Side-chain substitutions in a minibinder against FlgN

The helical surface of the bacterial flagellar protein FlgN poses a problem of mixed chemistry. Leucines, valines and tyrosines lie among glutamates and arginines, so a partner must cover nonpolar surface while leaving charged groups paired or exposed to water. Here a 67-residue minibinder with two helices was varied against that surface. Each variant was made from, and compared with, the best design so far, called the template. All structures and binding outcomes came from prediction, and none was measured.

Target sequence: MEDALRRLIDVYWRERELYRQVRGHVARQRELIEAGRSYAEINAELSRKRDLLEEIATLEASVRADRELWQRRRHQLDGSLARSLMTLLAEVTGLVETLLDEERQNEILLTSRRRHGVSTAVDARRAAASYRNHSHLEGK

Starting binder sequence: MDEDEAREEELRERLREAIRRIKKAGSSAGSLPEILDAFDDLIELFEALIRLQLRARRRRRRRRRRR

Here is the predicted structure of the unmutated complex.
Amino acid sequence: MEDALRRLIDVYWRERELYRQVRGHVARQRELIEAGRSYAEINAELSRKRDLLEEIATLEASVRADRELWQRRRHQLDGSLARSLMTLLAEVTGLVETLLDEERQNEILLTSRRRHGVSTAVDARRAAASYRNHSHLEGK
Amino acid sequence: MDEDEAREEELRERLREAIRRIKKAGSSAGSLPEILDAFDDLIELFEALIRLQLRARRRRRRRRRRR
Repeated sequence: MEDALRRLIDVYWRERELYRQVRGHVARQRELIEAGRSYAEINAELSRKRDLLEEIATLEASVRADRELWQRRRHQLDGSLARSLMTLLAEVTGLVETLLDEERQNEILLTSRRRHGVSTAVDARRAAASYRNHSHLEGK
Repeated sequence: MDEDEAREEELRERLREAIRRIKKAGSSAGSLPEILDAFDDLIELFEALIRLQLRARRRRRRRRRRR
């Protein structure tokens, strides 16, 4: 039914925006990693991403019946509303694909930092202001 | 390899597979039901990845100190 397509379009328009916000937090996380900020600061961005994903899950639940209706239909899939929905789904898929790449890069940067540490010679002011108990720098 | 790291890599592989399914289906006019099926997988897997990353962070902070 056309009303179901409109509801789906509204939801995925909102989800596209939420995924853009997740990308913002991933970018901020990268900045924190590169600046040698604390793991607590870095993990706060992960929690914000989780909160956005929970909002996305709520939106998905709100249109589950509409989605199931269209998952079963095999005819009458052509039309401007159906094409708009397919465009939105493609855009959200592209955002998730980009997020996987950005998250992978953050994982690589964070792993490198864990193994090699952040140099404290130039950044002593950050270490003194934030932590003296950062264990990875003490043992080396 | 850390168990959490291995599970994260598995989830990433499944996510990329779901993305490939959506892209392949999205080139066809009759594809909306197939896209929606693969999209369900995409959303669930991505949420699982983030939850795993958060859980792995908590586990590292709770290093063995008690005994």

1. I19M, in the binder's first helix, scored below the starting template. Methionine kept the isoleucine's contacts with target T93 and E97 and also reached L100, while binder L36 lost contact with target R67. The extra reach may not have repaid the cost of ordering a more flexible side chain.

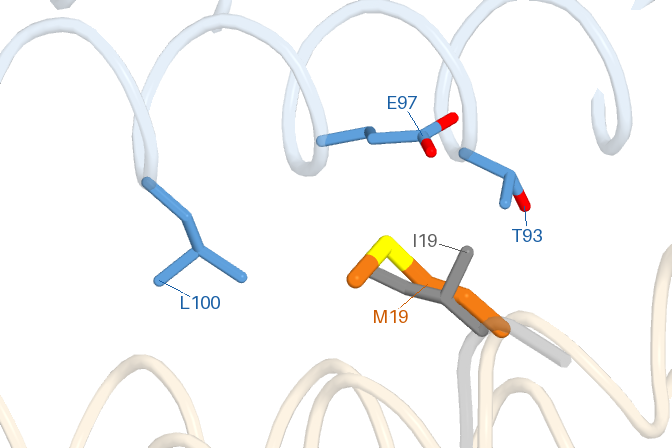
I19M beside target T93, E97 and L100, with the old side chain gray, the new one orange and target residues blue. The close-ups each come from a single predicted structure, whose polar contacts are dashed; only those that persist from model to model count as bonds in the text.

2. I50V, in the second helix, left predicted affinity about the same and was not retained. Both side chains rested against target L53, suggesting that isoleucine's additional carbon contributed little.

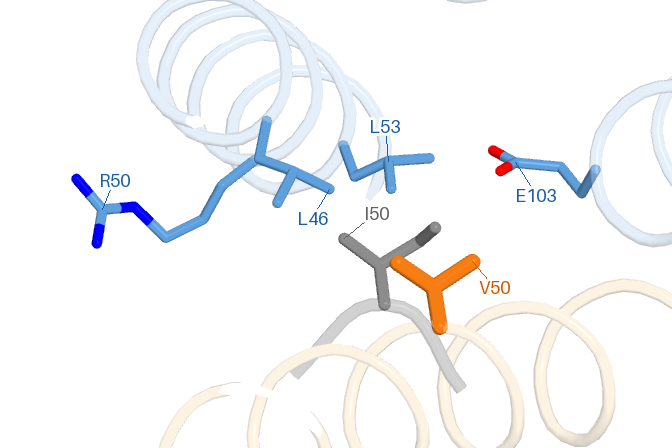
I50V with target L46, R50, L53 and E103.

3. K23P with F46I was predicted to weaken binding. Binder K23 had formed a salt bridge with target E97, and binder F46 had nestled among target Y19, L53, V96, L99 and L100. The variant docked differently, with no lasting contact for proline and with isoleucine against target E103 and E107. Helix disruption by proline, the lost charge pair or the missing ring could each have contributed.

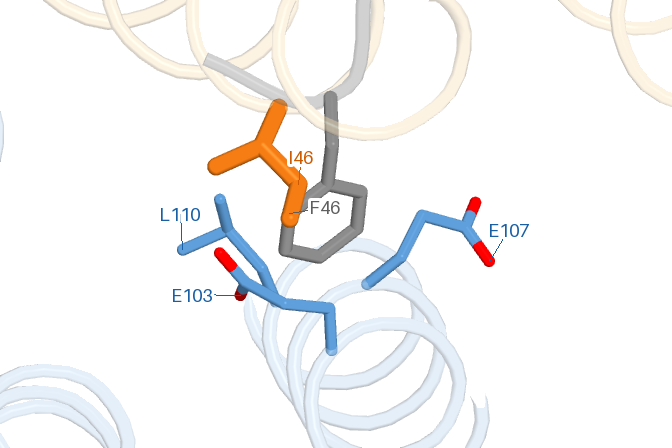
F46I with target E103, E107 and L110, the old binder superimposed on the new pose.

4. L42V, in the second helix, was computed to be unfavorable. Leucine had spanned target T93 and V96, whereas valine reached only V96. The shorter side chain probably left this patch less well covered.

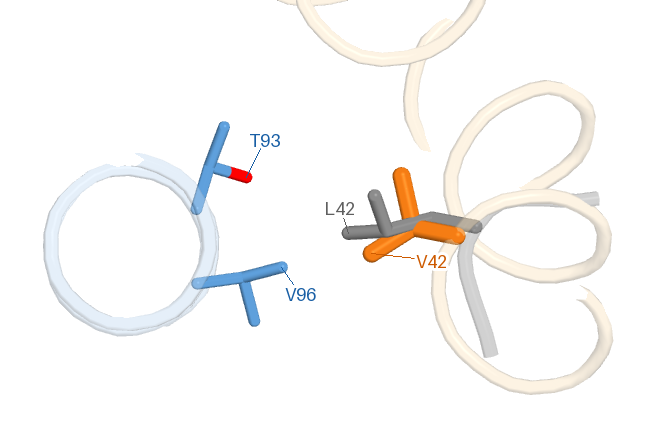
L42V beside target T93 and V96.

5. With R12L and F46W together, predicted affinity fell sharply. The binder took up a different position, in which leucine touched target E107 but could not reproduce arginine's salt bridge to it. Tryptophan lay outside the phenylalanine's nonpolar pocket, against target L46, N106, E107 and L110, and hydrogen-bonded to E103. It may have been too large for the pocket, although the two effects were not separated.

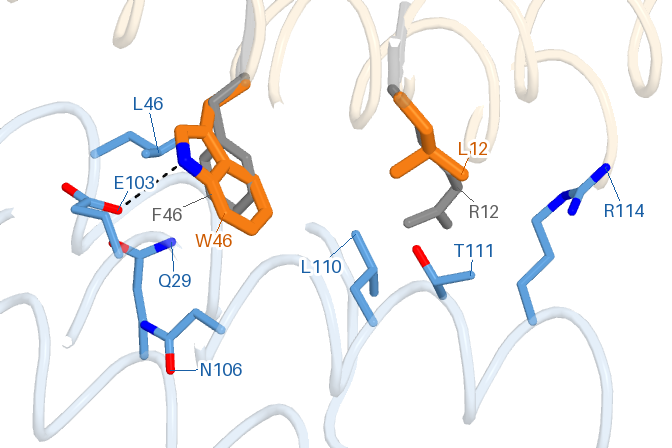
F46W and R12L with target Q29, L46, E103, N106, L110, T111 and R114, the old binder overlaid on the new pose.

6. D40N with F46N scored about level with the template, which was kept. The binder again docked differently. Its residue 40 gave up a salt bridge to target R67 and a hydrogen bond to Q71, and only grazed L53. Binder N46 lay against target L46, E107 and L110 and hydrogen-bonded to E103. These contacts did not readily explain why so large a rearrangement was neutral.

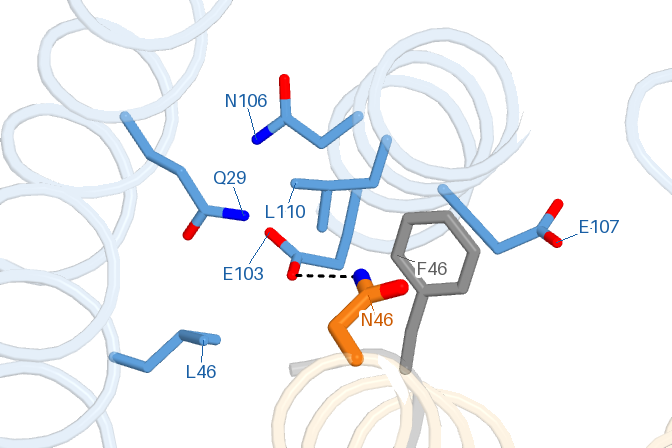
F46N with target Q29, L46, E103, N106, E107 and L110, the old binder superimposed on the new pose.

7. R63N made no appreciable difference to predicted binding and was set aside. Near the end of the binder's second helix, neither side chain engaged the target consistently.

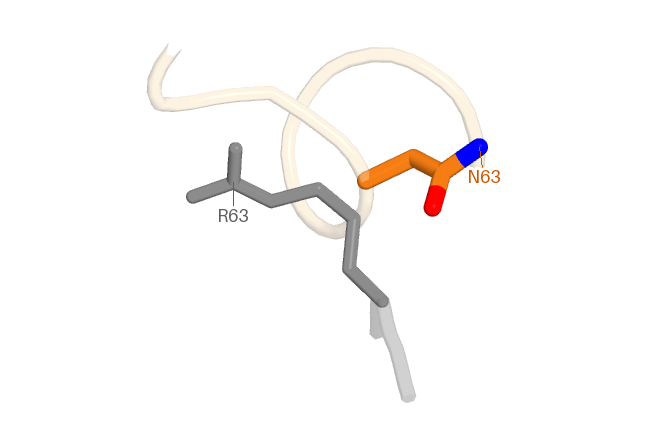
R63N, with the old binder overlaid on the new pose and no target residue near enough to draw.

8. R12W was predicted to strengthen binding. In the first helix, arginine had formed a salt bridge with target E107 and a hydrogen bond to the L100 backbone, but it also lay near the positive charge of target R104. Tryptophan covered target L100, E103 and R104 and hydrogen-bonded to E107. It probably relieved repulsion while burying the hydrocarbon stems of the charged side chains. Packing elsewhere also adjusted, with binder I19 reaching target V96 and binder L32 and L36 leaving target W70. This variant became the template.

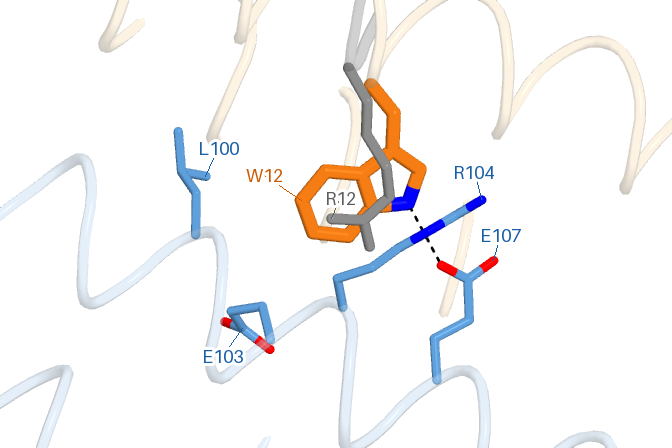
R12W among target L100, E103, R104 and E107.

9. I35L with D37T, early in the second helix, scored far below the new template. Leucine kept the contact with target L89 but lost M86, while threonine, like the aspartate before it, only brushed the target. Binder I19 and L36 also lost their respective contacts with target V96 and Y12. Looser packing was a possible cause, but neither substitution was tested alone.

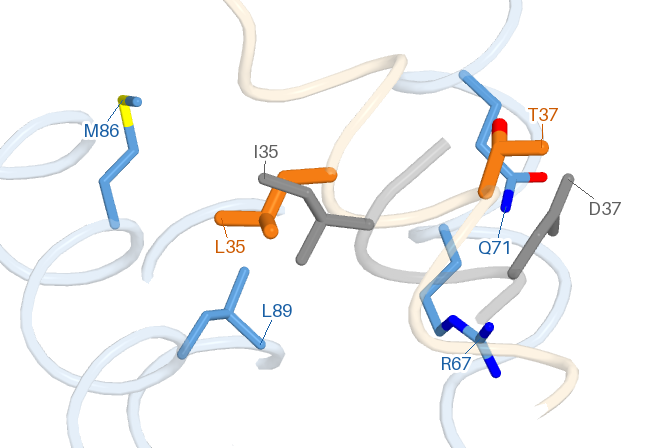
I35L and D37T with target R67, Q71, M86 and L89.

10. L54F was computed to be strongly unfavorable. Leucine, farther along the second helix, had fitted against target N43, L46 and R50, whereas phenylalanine touched only L46. The rigid ring apparently suited this surface poorly, and new salt bridges from binder R57 and R60 to target E107 did not compensate.

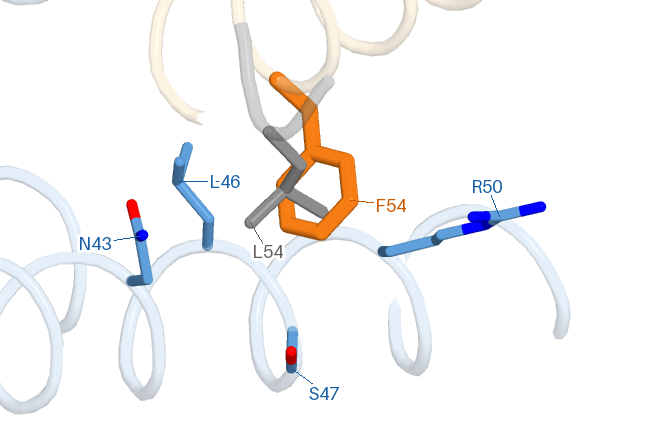
L54F beside target N43, L46, S47 and R50.

11. Predicted affinity fell steeply with L15F. This first-helix leucine had rested on target L100. The variant could not be placed reliably on the target, so crowding by the ring remained a conjecture.

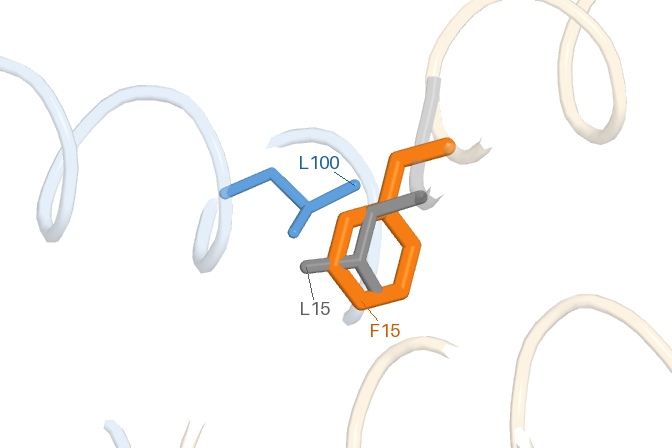
L15F with target L100.

12. D40W with L54F was predicted to weaken binding greatly. Aspartate had formed salt bridges with target R64 and R67, despite lying near the negative E60. Tryptophan exchanged these for packing against E60, phenylalanine only skimmed target N43 and L46, and the binder shifted. Because L54F alone had already scored far lower, the cost of losing the salt bridges could not be judged.

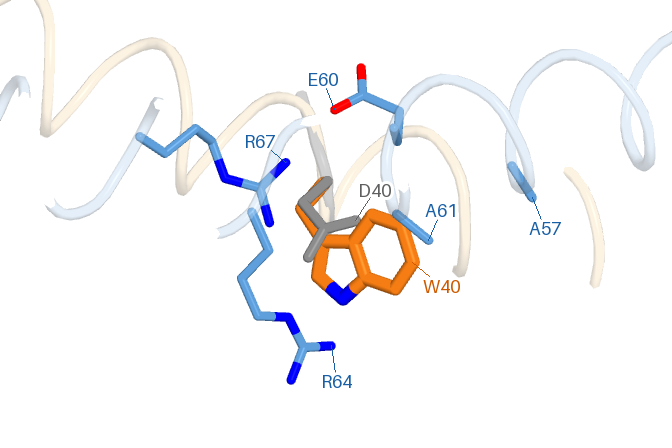
D40W with target A57, E60, A61, R64 and R67.

13. E9K scored far below the template. This first-helix glutamate had paired with target R104, though it also lay near the like charge of E107. Lysine found no steady partner. Reversing the charge removed the salt bridge and may have introduced repulsion from R104.

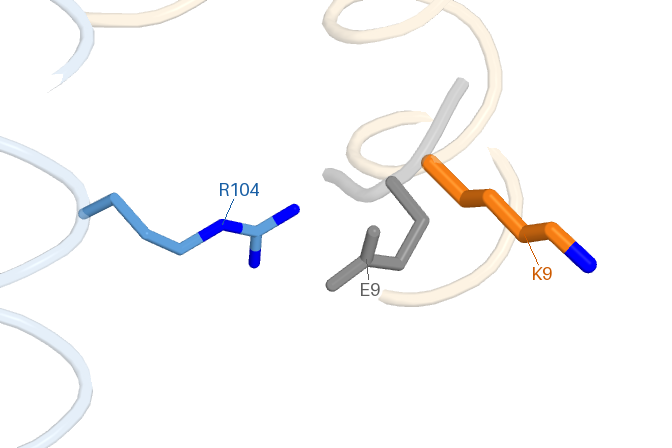
E9K with target R104.

14. With W12F and L52V together, predicted affinity rose. Phenylalanine gave up tryptophan's hydrogen bond to target E107 but lay against L100, E103, R104 and E107, suggesting that a ring could serve here without that bond. Binder residue 52, in the second helix, had no persistent target contact before or after. Position 12 was thus the more direct explanation, but an indirect effect of valine could not be excluded. Both substitutions entered the template.

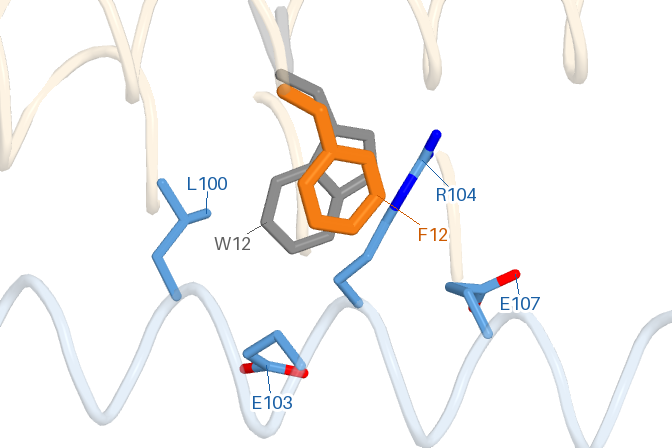
W12F among target L100, E103, R104 and E107.

15. I35M scored below the updated template. Methionine settled against target M86 and L89, which isoleucine now only grazed. However, binder F12 lost contact with target E103, and binder I19 with target V96. A closer local fit may have come at the expense of the first helix.

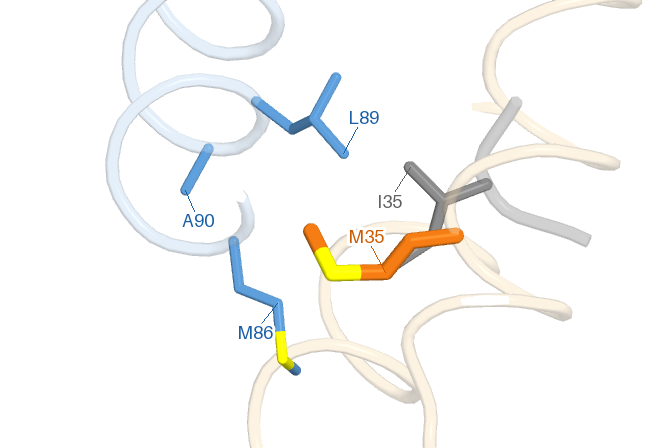
I35M beside target M86, L89 and A90.

16. K23R with I43L was computed to be highly unfavorable. Lysine had paired with target E97, and isoleucine had fitted against target L53, I56, A57 and E60. Both substitutions preserved chemical class while altering shape, but no dependable model of the complex emerged to show which mattered.

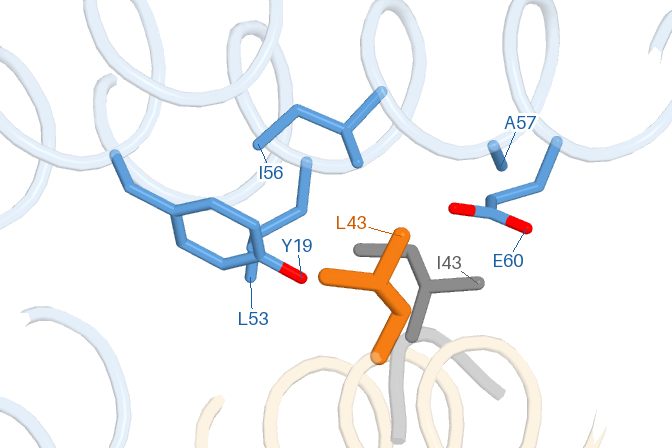
I43L with target Y19, L53, I56, A57 and E60, the variant superimposed on the earlier design's pose.

17. R16N caused a large fall in predicted affinity. This first-helix arginine had lain against target L100, despite the nearby positive charge of R104. Asparagine lacks a long hydrocarbon stem for such packing, but the variant's placement was too uncertain to confirm that explanation.

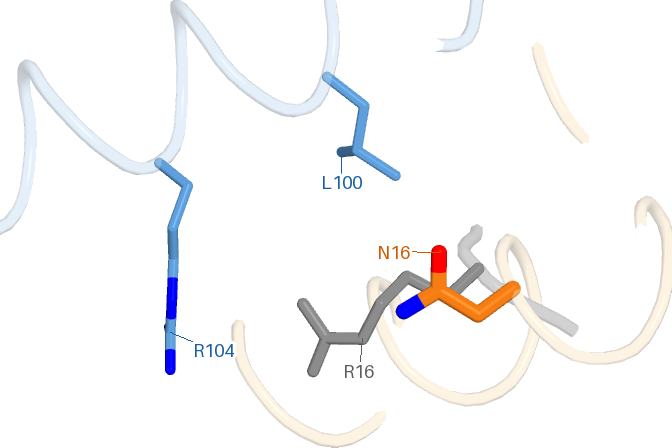
R16N with target L100 and R104, the variant overlaid on the earlier design's pose.

18. I22V with L54E was predicted to weaken binding severely. The binder docked differently, although valine preserved the isoleucine's contact with target T93. Glutamate lay against target Y39 instead of the leucine's partners, L46 and R50. Placing a charge at a packing position was a plausible cause, though its effect was not isolated.

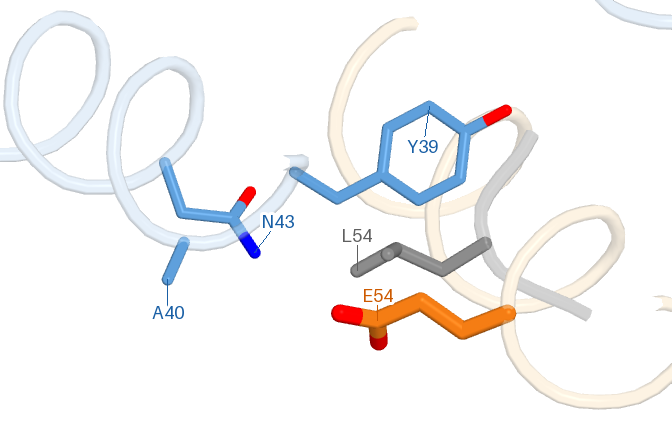
L54E with target Y39, A40 and N43, the old binder superimposed on the new pose.

19. Q53H, in the second helix, scored far below the template. Glutamine had touched target L46 and hydrogen-bonded to E107, whereas histidine merely brushed L110. The binder shifted, and its F46 lost contact with target Y19 and V96. The ring probably could not reproduce the reach and geometry of the flexible amide.

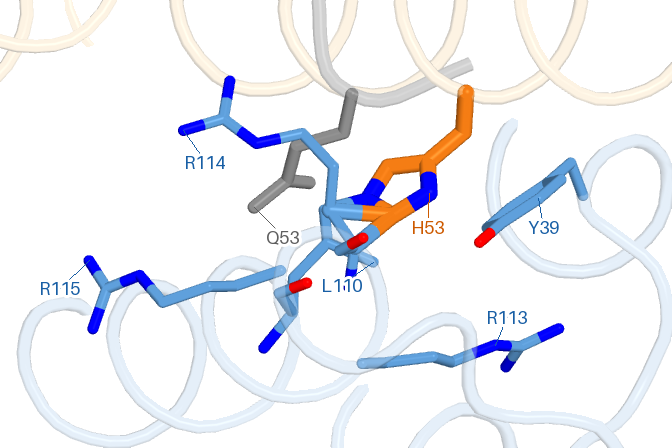
Q53H with target Y39, L110, R113, R114 and R115, the old binder overlaid on the new pose.

The best design overall was variant 14, which differed from the start by R12F and L52V. It scored far above the starting design, and its interface was predicted with confidence.

Final binder sequence: MDEDEAREEELFERLREAIRRIKKAGSSAGSLPEILDAFDDLIELFEALIRVQLRARRRRRRRRRRR

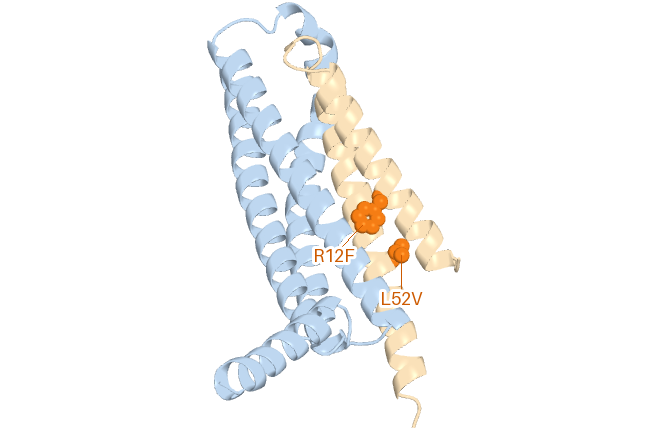
The final complex, with the target pale blue, the binder pale orange and the side chains changed by R12F and L52V as orange spheres.

The predictions favored an aromatic ring at binder position 12, covering target L100 and the stems of E103, R104 and E107. Beyond it, binder L15, I19, L36, F39, L42, I43, F46 and L54 formed a long nonpolar face. Fit appeared to matter more than bulk, since phenylalanine at 15 or 54, methionine at 19 or 35, and valine at 42 each lowered predicted affinity, whereas valine at 50 was tolerated. Every variant lacking F46 docked differently, although each carried a second substitution and one scored level with its template.

Around this face, the predictions favored an acidic residue at binder position 9 opposite target R104, a long side chain at 16 over target L100, and glutamine at 53 within reach of target E107. Binder K23 and D40 supplied further salt bridges, to target E97 and R64 respectively, but were never varied alone. At these polar positions, the changes computed to be worth avoiding were charge reversal at 9, a short amide at 16 and histidine at 53.